# Mutations in a minibinder against an MPN domain-containing protein

The target is an MPN domain-containing protein from Nitrospirota, possibly a single domain of it.

Target sequence: MLSSETVAAISKHAQDEYPAECCGIVTGMGSTQRVHRCRNQQDELHAQDPETHPRTSREAYDIDRNEMERIFSDAAAANENVVAFYHSHIDCGAYFSEMDREVQTVFGEPEFPSALHVVVAVYAGKVAAIKGFLWNGKKEDFIDMQVE

Starting binder sequence: GYAEKAFEEALALVRKKGLSVEDFLRAVSESPKHHAIVEYFTEEIARTRSPREKRRLRKIMAIKLLKHMYILIFRLLAAQRQ

Modelled complex:
């Protein structure tokens, strides 16, 4: 579960990026948690190749794979695990969409089965809801999970 | 093509990180997710008549393969530190 400080940091990031989706990664060990605010590169991808990337940052997010590599390497060097991925939804609900599943899985299996996936709903620049989702191997699907 | 370039980028990272190319190739060959991506897109490309749409599908496949190969590399790095 995420600490109150982590939830506040994620919420601030989501509001700061509005009306773009924010995205990031939480790493930690035990009670220690670090929030890594990531750059959402979706607008750059859309501009470069709109046929392959038809959505903008208002509807989607994409974390640069080299930024992810640096975060994962830094966490490993600090004996930390990936605790959570987070992103925001703009002017819609905090649900785990089919697109969210596709980003986090390959054909129905998660890349990070132990990480919490946090969705922050931001309506008109204000956080309205935060929901967590965790992979359940028995159900072969993500289930709702407490964030805090 | 796009998939070949994705594979070359992943190999470059394997070498940069000092990982075994053999271990990486084994991880790829044993990955059900890697196989599933290739199988799905190979079938979709075969069903498609438009050269433009085939090219788009090949780009998407390469993007998904590259992301998955980065995950395999991160798992190998984590295993070395155990």
């Amino acid at each position: 579960m995420l600490s109150s400080e982590t939830v506040a940091a994620i919420s601030k990031h989501a509001q700061d990026e509005y009306p773009a989706e924010c995205c990031g990664i939480v790493t930690g060990m035990g009670s220690t948690q670090r929030v890594h605010r990531c750059r959402n590169q979706q607008d750059e991808l859309h501009a470069q190749d709109p046929e392959t990337h038809p959505r903008t940052s208002r509807e989607a997010y994409d974390i640069d794979r080299n930024e992810m590599e640096r975060i994962f390497s830094d966490a490993a060097a600090a004996n930390e695990n990936v605790v959570a991925f987070y992103h925001s939804h703009i002017d819609c609900g905090a649900y785990f969409s089919e697109m969210d599943r596709e980003v986090q899985t390959v054909f129905g299996e998660p890349e990070f089965p132990s990480a919490l996936h946090v969705v922050v709903a931001v309506y008109a620049g204000k956080v309205a809801a935060i929901k967590g989702f965790l992979w359940n191997g028995k159900k072969e699907d993500f289930i709702d999970m407490q964030v805090e | 093509g796009y998939a070949e370039k994705a594979f070359e980028e992943a190999l470059a990272l394997v070498r940069k990180k000092g990982l075994s190319v053999e271990d990486f190739l084994r991880a790829v060959s044993e990955s059900p997710k890697h196989h599933a991506i290739v199988e799905y897109f190979t079938e979709e490309i075969a069903r498609t008549r438009s050269p433009r749409e085939k090219r788009r599908l090949r780009k998407i496949m390469a993007i998904k393969l590259l992301k998955h190969m980065y995950i395999l590399i991160f798992r190998l790095l984590a295993a070395q530190r155990q």

All structures and binding outcomes here are predicted by computation, and none comes from an experiment.

## Glu9 to Leu

Changing Glu9 to Leu in the binder's first helix is predicted to be damaging. The mutation trades a negative charge for a hydrophobic side chain, but neither this candidate nor the starting binder docks convincingly, so contacts cannot explain the result. The starting binder remains the reference, the design each candidate is built on and compared with.

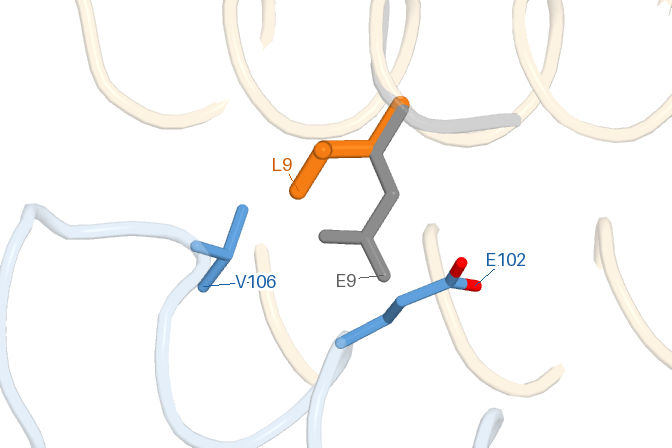
Glu9 to Leu near target Glu102 and Val106, with the old binder superposed on the new pose, the old side chain gray, the new one orange and target residues blue. Only one of the repeated predictions is pictured each time, with dashes for its possible hydrogen bonds; the text goes by what most predictions agree on, which may be fewer bonds.

## Lys59 to Ile

Lys59 to Ile, in binder helix 4, is expected to reduce affinity. A flexible, charged side chain becomes a branched, nonpolar one. The binding position stays uncertain, leaving the cause unknown, and Lys59 is kept.

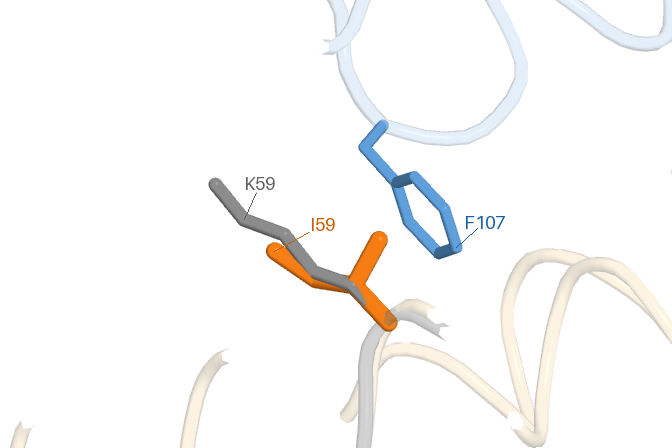
Lys59 to Ile near target Phe107, with the old binder overlaid on the new pose.

## Ala36 to Leu

In binder helix 3, Ala36 to Leu is predicted to be neutral. The extra hydrophobic bulk does not settle the binder onto the target, and the mutation is not adopted.

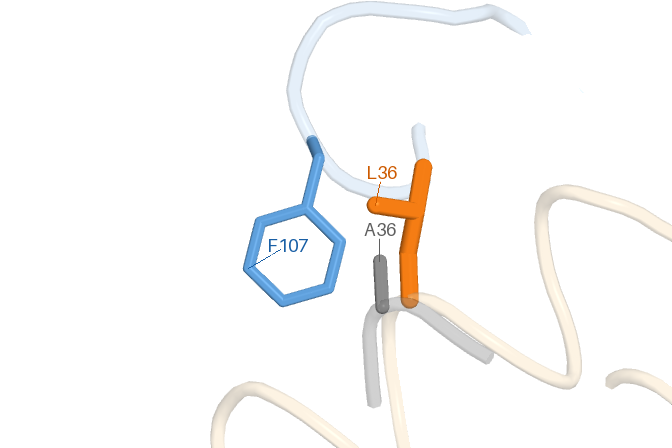
Ala36 to Leu, shown with target Phe107.

## Lys17 to Ile and Lys33 to Leu

Together, Lys17 to Ile in binder helix 1 and Lys33 to Leu in helix 3 are predicted to be tolerated. Replacing both charges with nonpolar groups still yields no reliable complex. The separate effects are unknown, and the reference is unchanged.

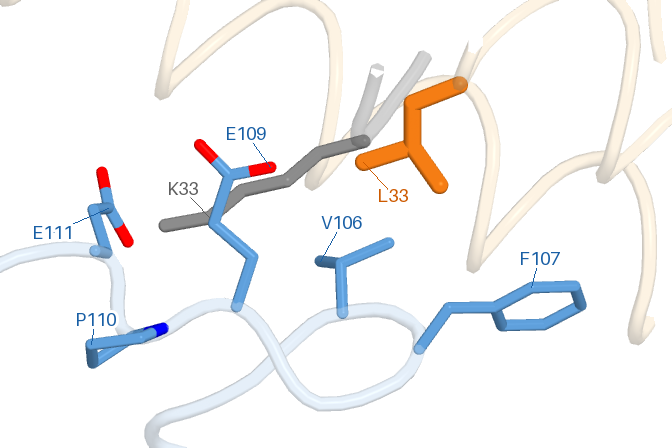
Lys33 to Leu beside target Val106, Phe107, Glu109, Pro110 and Glu111.

## Leu66 to Phe

The candidate carrying Leu66 to Phe is expected to have reduced affinity. An aromatic ring may be too bulky at this point on binder helix 4, though the docking is too doubtful to show a clash. The reference keeps Leu66.

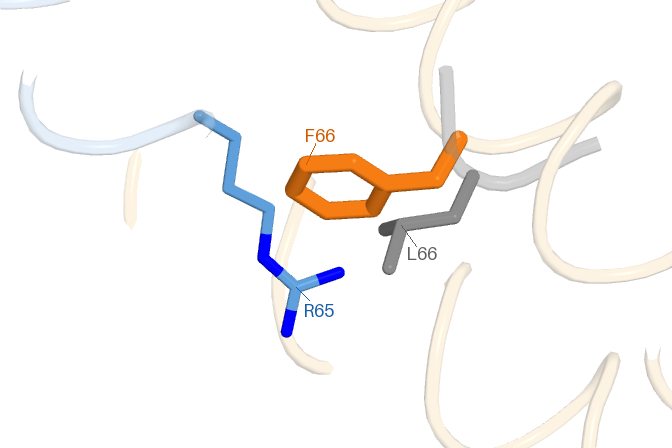
Leu66 to Phe, shown with target Arg65.

## Lys17 to Tyr

Lys17 to Tyr is predicted to be deleterious and is dropped. Lost charge alone is an unconvincing reason, since the candidate with Ile at this binder position is about level with the reference. No dependable contacts are available to clarify it.

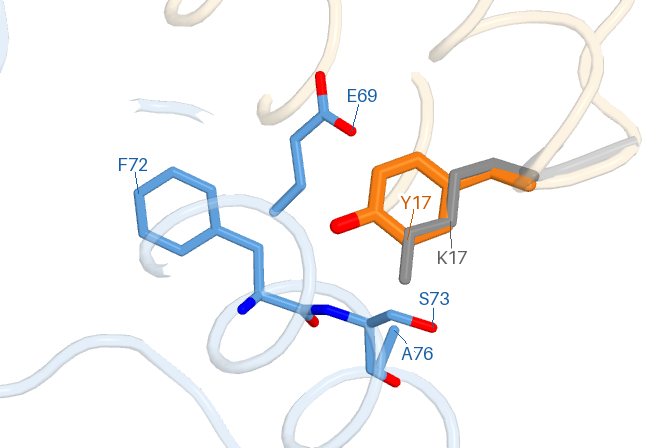
Lys17 to Tyr near target Glu69, Phe72, Ser73 and Ala76, with the old binder superposed on the new pose.

## Ile37 to Arg

Reduced affinity is expected from Ile37 to Arg in binder helix 3. The mutation puts a long, charged side chain in place of a compact hydrophobic one, but the binder's placement is too uncertain to say why that matters. Ile37 stays.

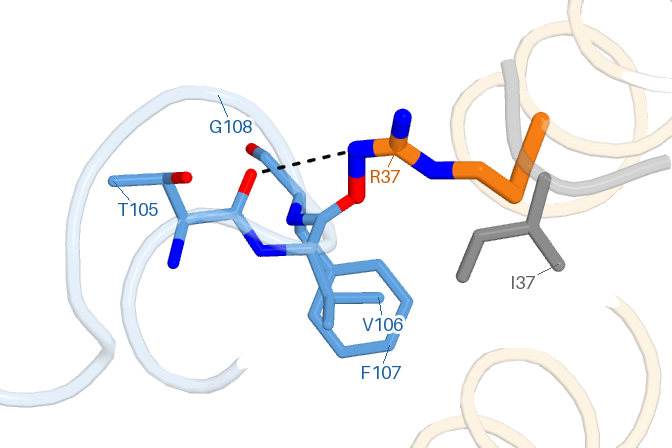
Ile37 to Arg beside target Thr105, Val106, Phe107 and Gly108.

## Arg52 to Phe

Arg52 to Phe, in binder helix 4, is predicted to be damaging. Phe cannot form the salt bridges open to Arg, although neither version gives a trustworthy complex in which to check this. The reference retains Arg52.

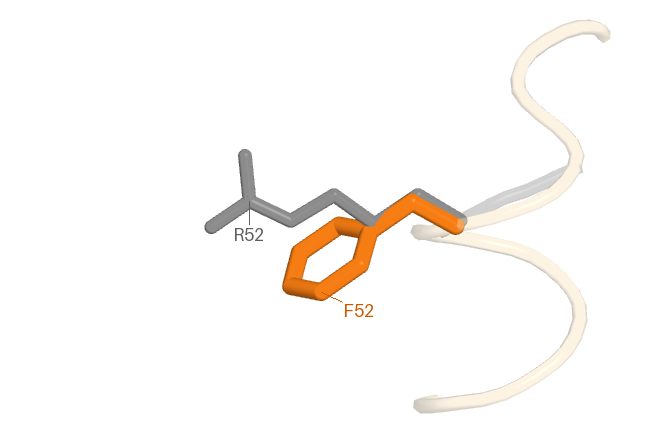
Arg52 to Phe, with the old binder overlaid on the new pose and no target residue near enough to draw.

## Tyr70 to Asn and Phe74 to Tyr

Combining Tyr70 to Asn with Phe74 to Tyr is predicted to be deleterious. On neighboring turns of binder helix 4, one ring is removed and another gains a hydroxyl. With docking still unresolved, the loss cannot be traced to either, and both are discarded.

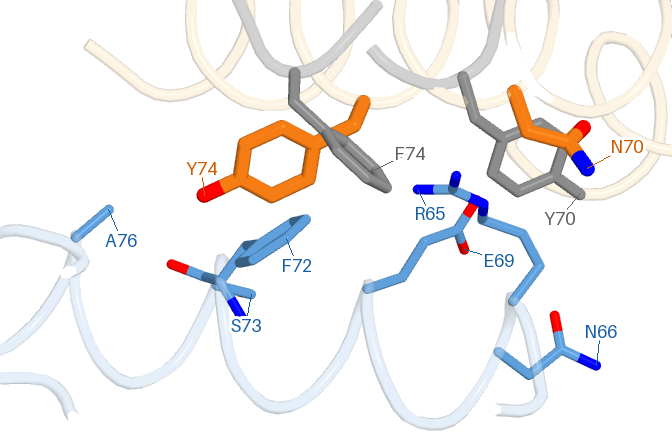
Tyr70 to Asn and Phe74 to Tyr with target Arg65, Asn66, Glu69, Phe72, Ser73 and Ala76.

## Ala78 to Leu

Ala78 to Leu is expected to enhance affinity greatly. The binder now takes up a well-defined position, with Leu78, near the end of helix 4, resting against target Phe72, Ala75 and Ala76. These residues form a nonpolar patch on a target helix. Leu probably covers surface that the short Ala cannot reach, anchoring this end of the binder. This candidate becomes the reference.

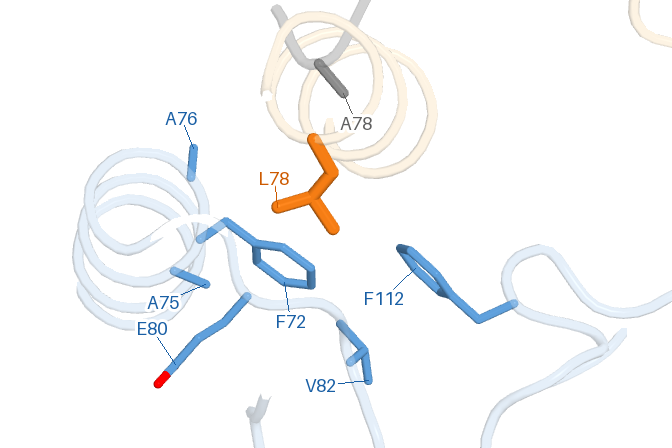
Ala78 to Leu among target Phe72, Ala75, Ala76, Glu80, Val82 and Phe112.

## Ile63 to Arg and Leu77 to Ser

Ile63 to Arg with Leu77 to Ser, both in binder helix 4, is predicted to be advantageous. Ile63 only grazes target Thr52 and His53, whereas Arg63 lies against target Leu45 and forms a salt bridge with Asp62, despite the nearby positive charge of target Arg65. Leu77 has marginal contact with target Ser73 and Ala76, and Ser77 has no persistent partner.

The binder also shifts. Its Lys33 gains a hydrogen bond to the target Phe107 backbone, and its Arg52 and Arg56 meet target Glu51 and Thr52, respectively. Binder Leu13, Lys16 and Lys17 lose contacts with target Glu69. The new salt bridge is a plausible contributor, but neither mutation is tested alone. Both enter the reference.

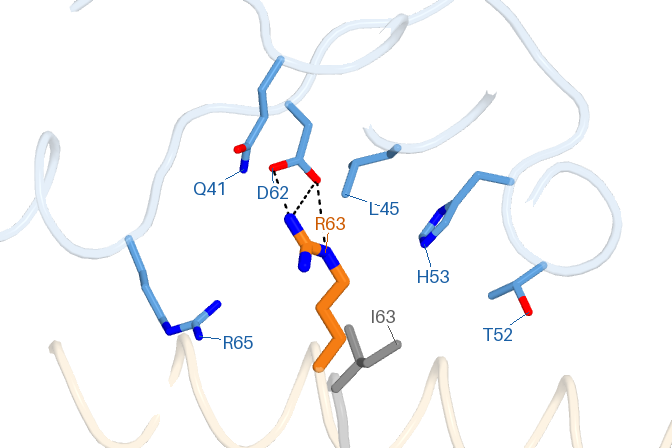
Ile63 to Arg with target Gln41, Leu45, Thr52, His53, Asp62 and Arg65.

## Ala36 to Tyr and Ile71 to Phe

The pair Ala36 to Tyr and Ile71 to Phe is expected to reduce affinity. Binder Tyr36 keeps the contact with target Phe107 and adds Gly108. In helix 4, Phe71 touches the same target residues as Ile71: Phe72, Glu111 and Phe112. Elsewhere, binder Lys67 and Phe74 gain packing while Lys64 and Tyr70 lose some. The larger rings may reseat the binder unfavorably, but the contacts give no clear cause. Neither mutation is kept.

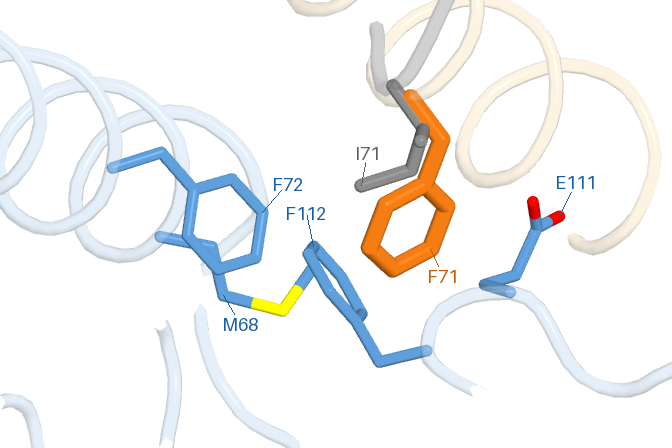
Ile71 to Phe beside target Met68, Phe72, Glu111 and Phe112.

## Phe41 to Met and Ile71 to Leu

Phe41 to Met together with Ile71 to Leu is predicted to be severely damaging. In the reference, Phe41 on binder helix 3 leans on target Phe107, and Ile71 sits against target Phe72, Glu111 and Phe112. The candidate no longer docks reliably. Both replacements are hydrophobic, which suggests that shape matters at one or both sites. The reference stands.

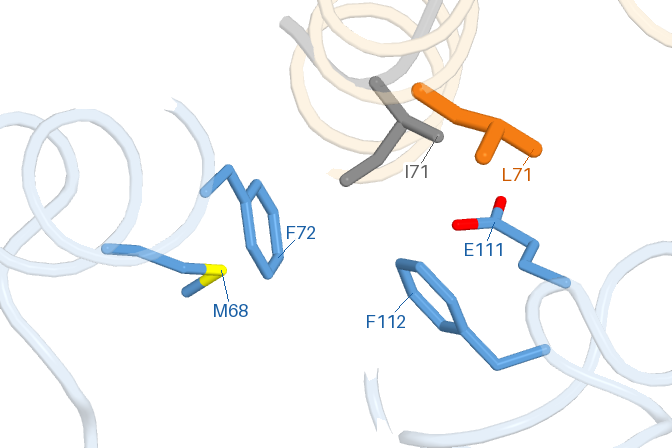
Ile71 to Leu beside target Met68, Phe72, Glu111 and Phe112.

## Arg52 to Lys and Arg75 to Gln

A large reduction in affinity is expected from Arg52 to Lys with Arg75 to Gln. Binder Lys52 preserves the salt bridge to target Glu51 but loses the packing against it. Binder Arg75 holds target Glu111 through a salt bridge and a backbone hydrogen bond, while the shorter, uncharged Gln75 hardly reaches it.

Binder Lys33 also loses its contacts with target Phe107, Glu109 and Glu111, although it picks up Val106 and helix 1 gains contacts. A loosened hold on this acidic target loop is a likely explanation, but the two mutations are not separated. Both arginines stay.

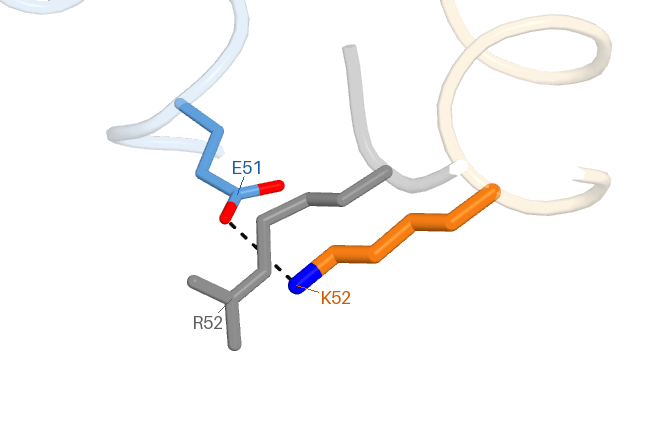
Arg52 to Lys, shown with target Glu51.

## Lys67 to Arg

Lys67 to Arg in binder helix 4 is predicted to be deleterious. Lys67 makes a salt bridge with target Asp62 and a hydrogen bond to the target Ile63 backbone. Arg67 gives up both and lies against target Met68. The charge is the same, so the broader guanidinium group may simply fit these polar partners poorly. Packing gained elsewhere does not appear to compensate, and Lys67 is retained.

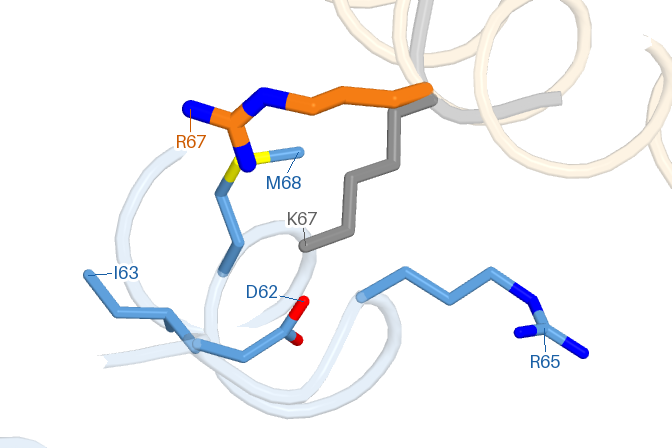
Lys67 to Arg with target Asp62, Ile63, Arg65 and Met68.

## Lys33 to His and Ala36 to Lys

In binder helix 3, Lys33 to His with Ala36 to Lys is predicted to be beneficial. Lys33 hydrogen-bonds to the backbone of target Phe107 and Glu109 and touches Glu111. His33 instead nestles against target Val106, Glu109 and Glu111, hydrogen-bonding to both glutamates. Lys36 maintains the contact that Ala makes with target Phe107 and adds a salt bridge to Glu109.

Binder Ile37 moves from target Phe107 to Val106, helix 1 gains contacts with target Glu69 and Ser73, and binder Lys59 loses a salt bridge to target Asp49. The pair seems to suit a loop that mixes nonpolar and acidic residues, though each mutation's share is unknown. Both are carried into the reference.

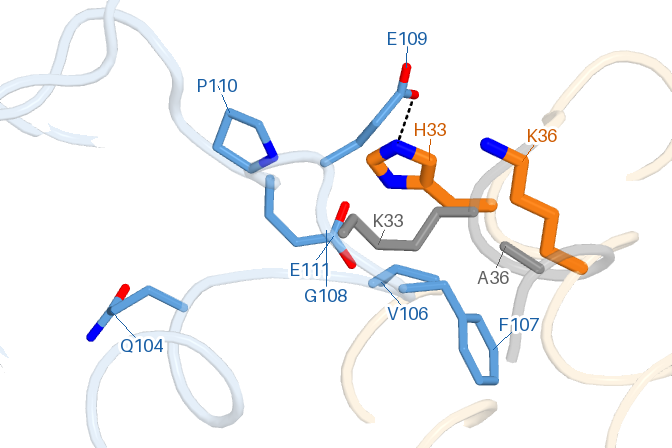
Lys33 to His and Ala36 to Lys along the target loop containing Val106, Phe107, Glu109 and Glu111.

## Leu66 to Ala

Leu66 to Ala is expected to enhance affinity. Both side chains touch target Arg65. With Ala, binder Lys67 gains packing against target Met68 and binder Tyr70 a hydrogen bond to target Asn66, while Leu78 loses touch with target Asn79. A smaller residue may let helix 4 seat more closely, consistent with the predicted damage from Phe here in the starting binder. This candidate is the new reference.

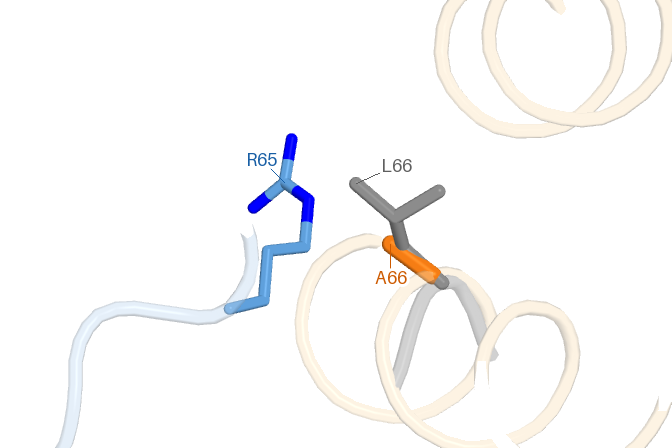
Leu66 to Ala, shown with target Arg65.

## Ile71 to Phe and Leu78 to Ile

Ile71 to Phe combined with Leu78 to Ile is predicted to be strongly deleterious. In the reference, binder Ile71 contacts target Glu111 and Phe112, and Leu78 contacts target Ala76 and Asn81. The candidate has no dependable binding position. Ile branches closer to the backbone than Leu and may fit the anchor site poorly, while Phe may crowd position 71. Either could be responsible, and neither is adopted.

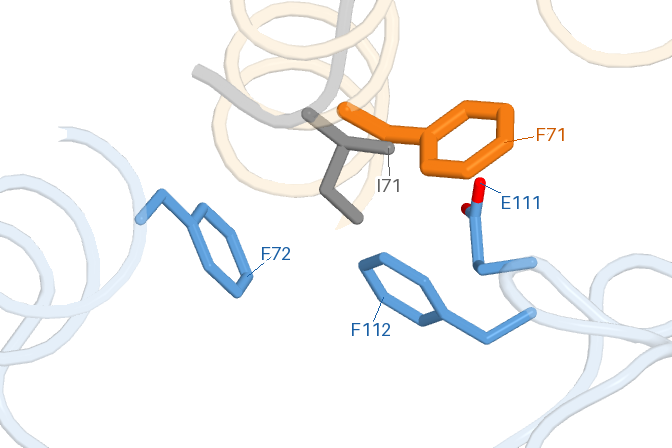
Ile71 to Phe beside target Phe72, Glu111 and Phe112.

## Arg81 to Lys

Near the binder's C terminus, Arg81 to Lys is predicted to be tolerated. Arg81 hydrogen-bonds to the backbone of target Ala76 and Ala77 and rests on Ala77. Lys81 keeps only the Ala77 interactions, suggesting that the bond to Ala76 adds little. With no expected gain, the reference keeps Arg81.

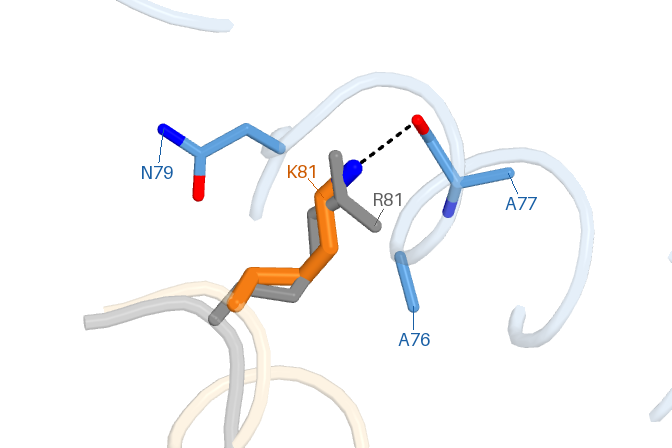
Arg81 to Lys with target Ala76, Ala77 and Asn79.

## The best design

The best design is the reference established by Leu66 to Ala, which also carries Lys33 to His, Ala36 to Lys, Ile63 to Arg, Leu77 to Ser and Ala78 to Leu. It has a confidently modelled interface and is predicted to bind far better than the starting binder.

Final binder sequence: GYAEKAFEEALALVRKKGLSVEDFLRAVSESPHHHKIVEYFTEEIARTRSPREKRRLRKIMARKLAKHMYILIFRLSLAQRQ

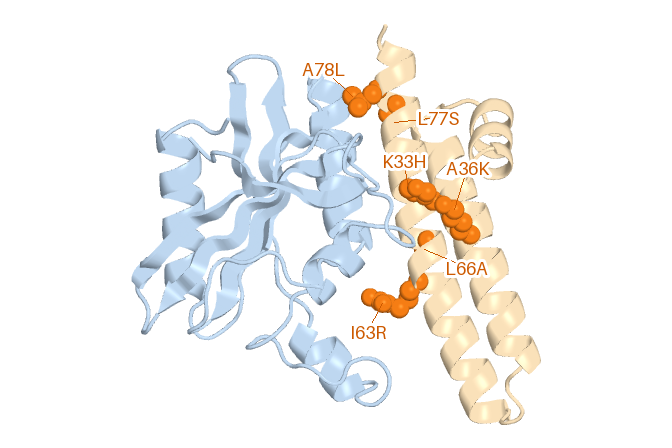
The whole final complex, with the target pale blue, the binder pale orange and side chains that differ from the start as orange spheres.

## What this target wants from a binder

The predictions favor a hydrophobic anchor on binder helix 4. Ile71, Phe74 and Leu78 together cover the target surface around Phe72, Ala75, Ala76, Val82 and Phe112. Leu78 has the clearest support, giving a large predicted gain on its own.

Around this anchor, they favor positive or hydrogen-bonding side chains facing the target's acidic loops. Binder His33, Lys36, His68 and Arg75 engage target Glu109 and Glu111, Arg63 pairs with target Asp62, and Arg52 and Arg56 pair with target Glu51. Binder Ile37 and Tyr40 supply nonpolar cover for target Val106 and Phe107. On helix 1, Glu9 and Lys17 complement target Arg65 and Glu69.

The predictions also favor a small residue at binder position 66, facing target Arg65, and Lys over Arg at 67, while position 81 accepts either. They disfavor bulk at 66, Arg at 37, and loss of the charge at 9 or 52. Replacing Ile71 or Arg75 also looks risky, although those mutations appear only in pairs. Throughout, conserving charge or hydrophobicity does not ensure that predicted affinity is preserved, so side-chain shape deserves equal attention.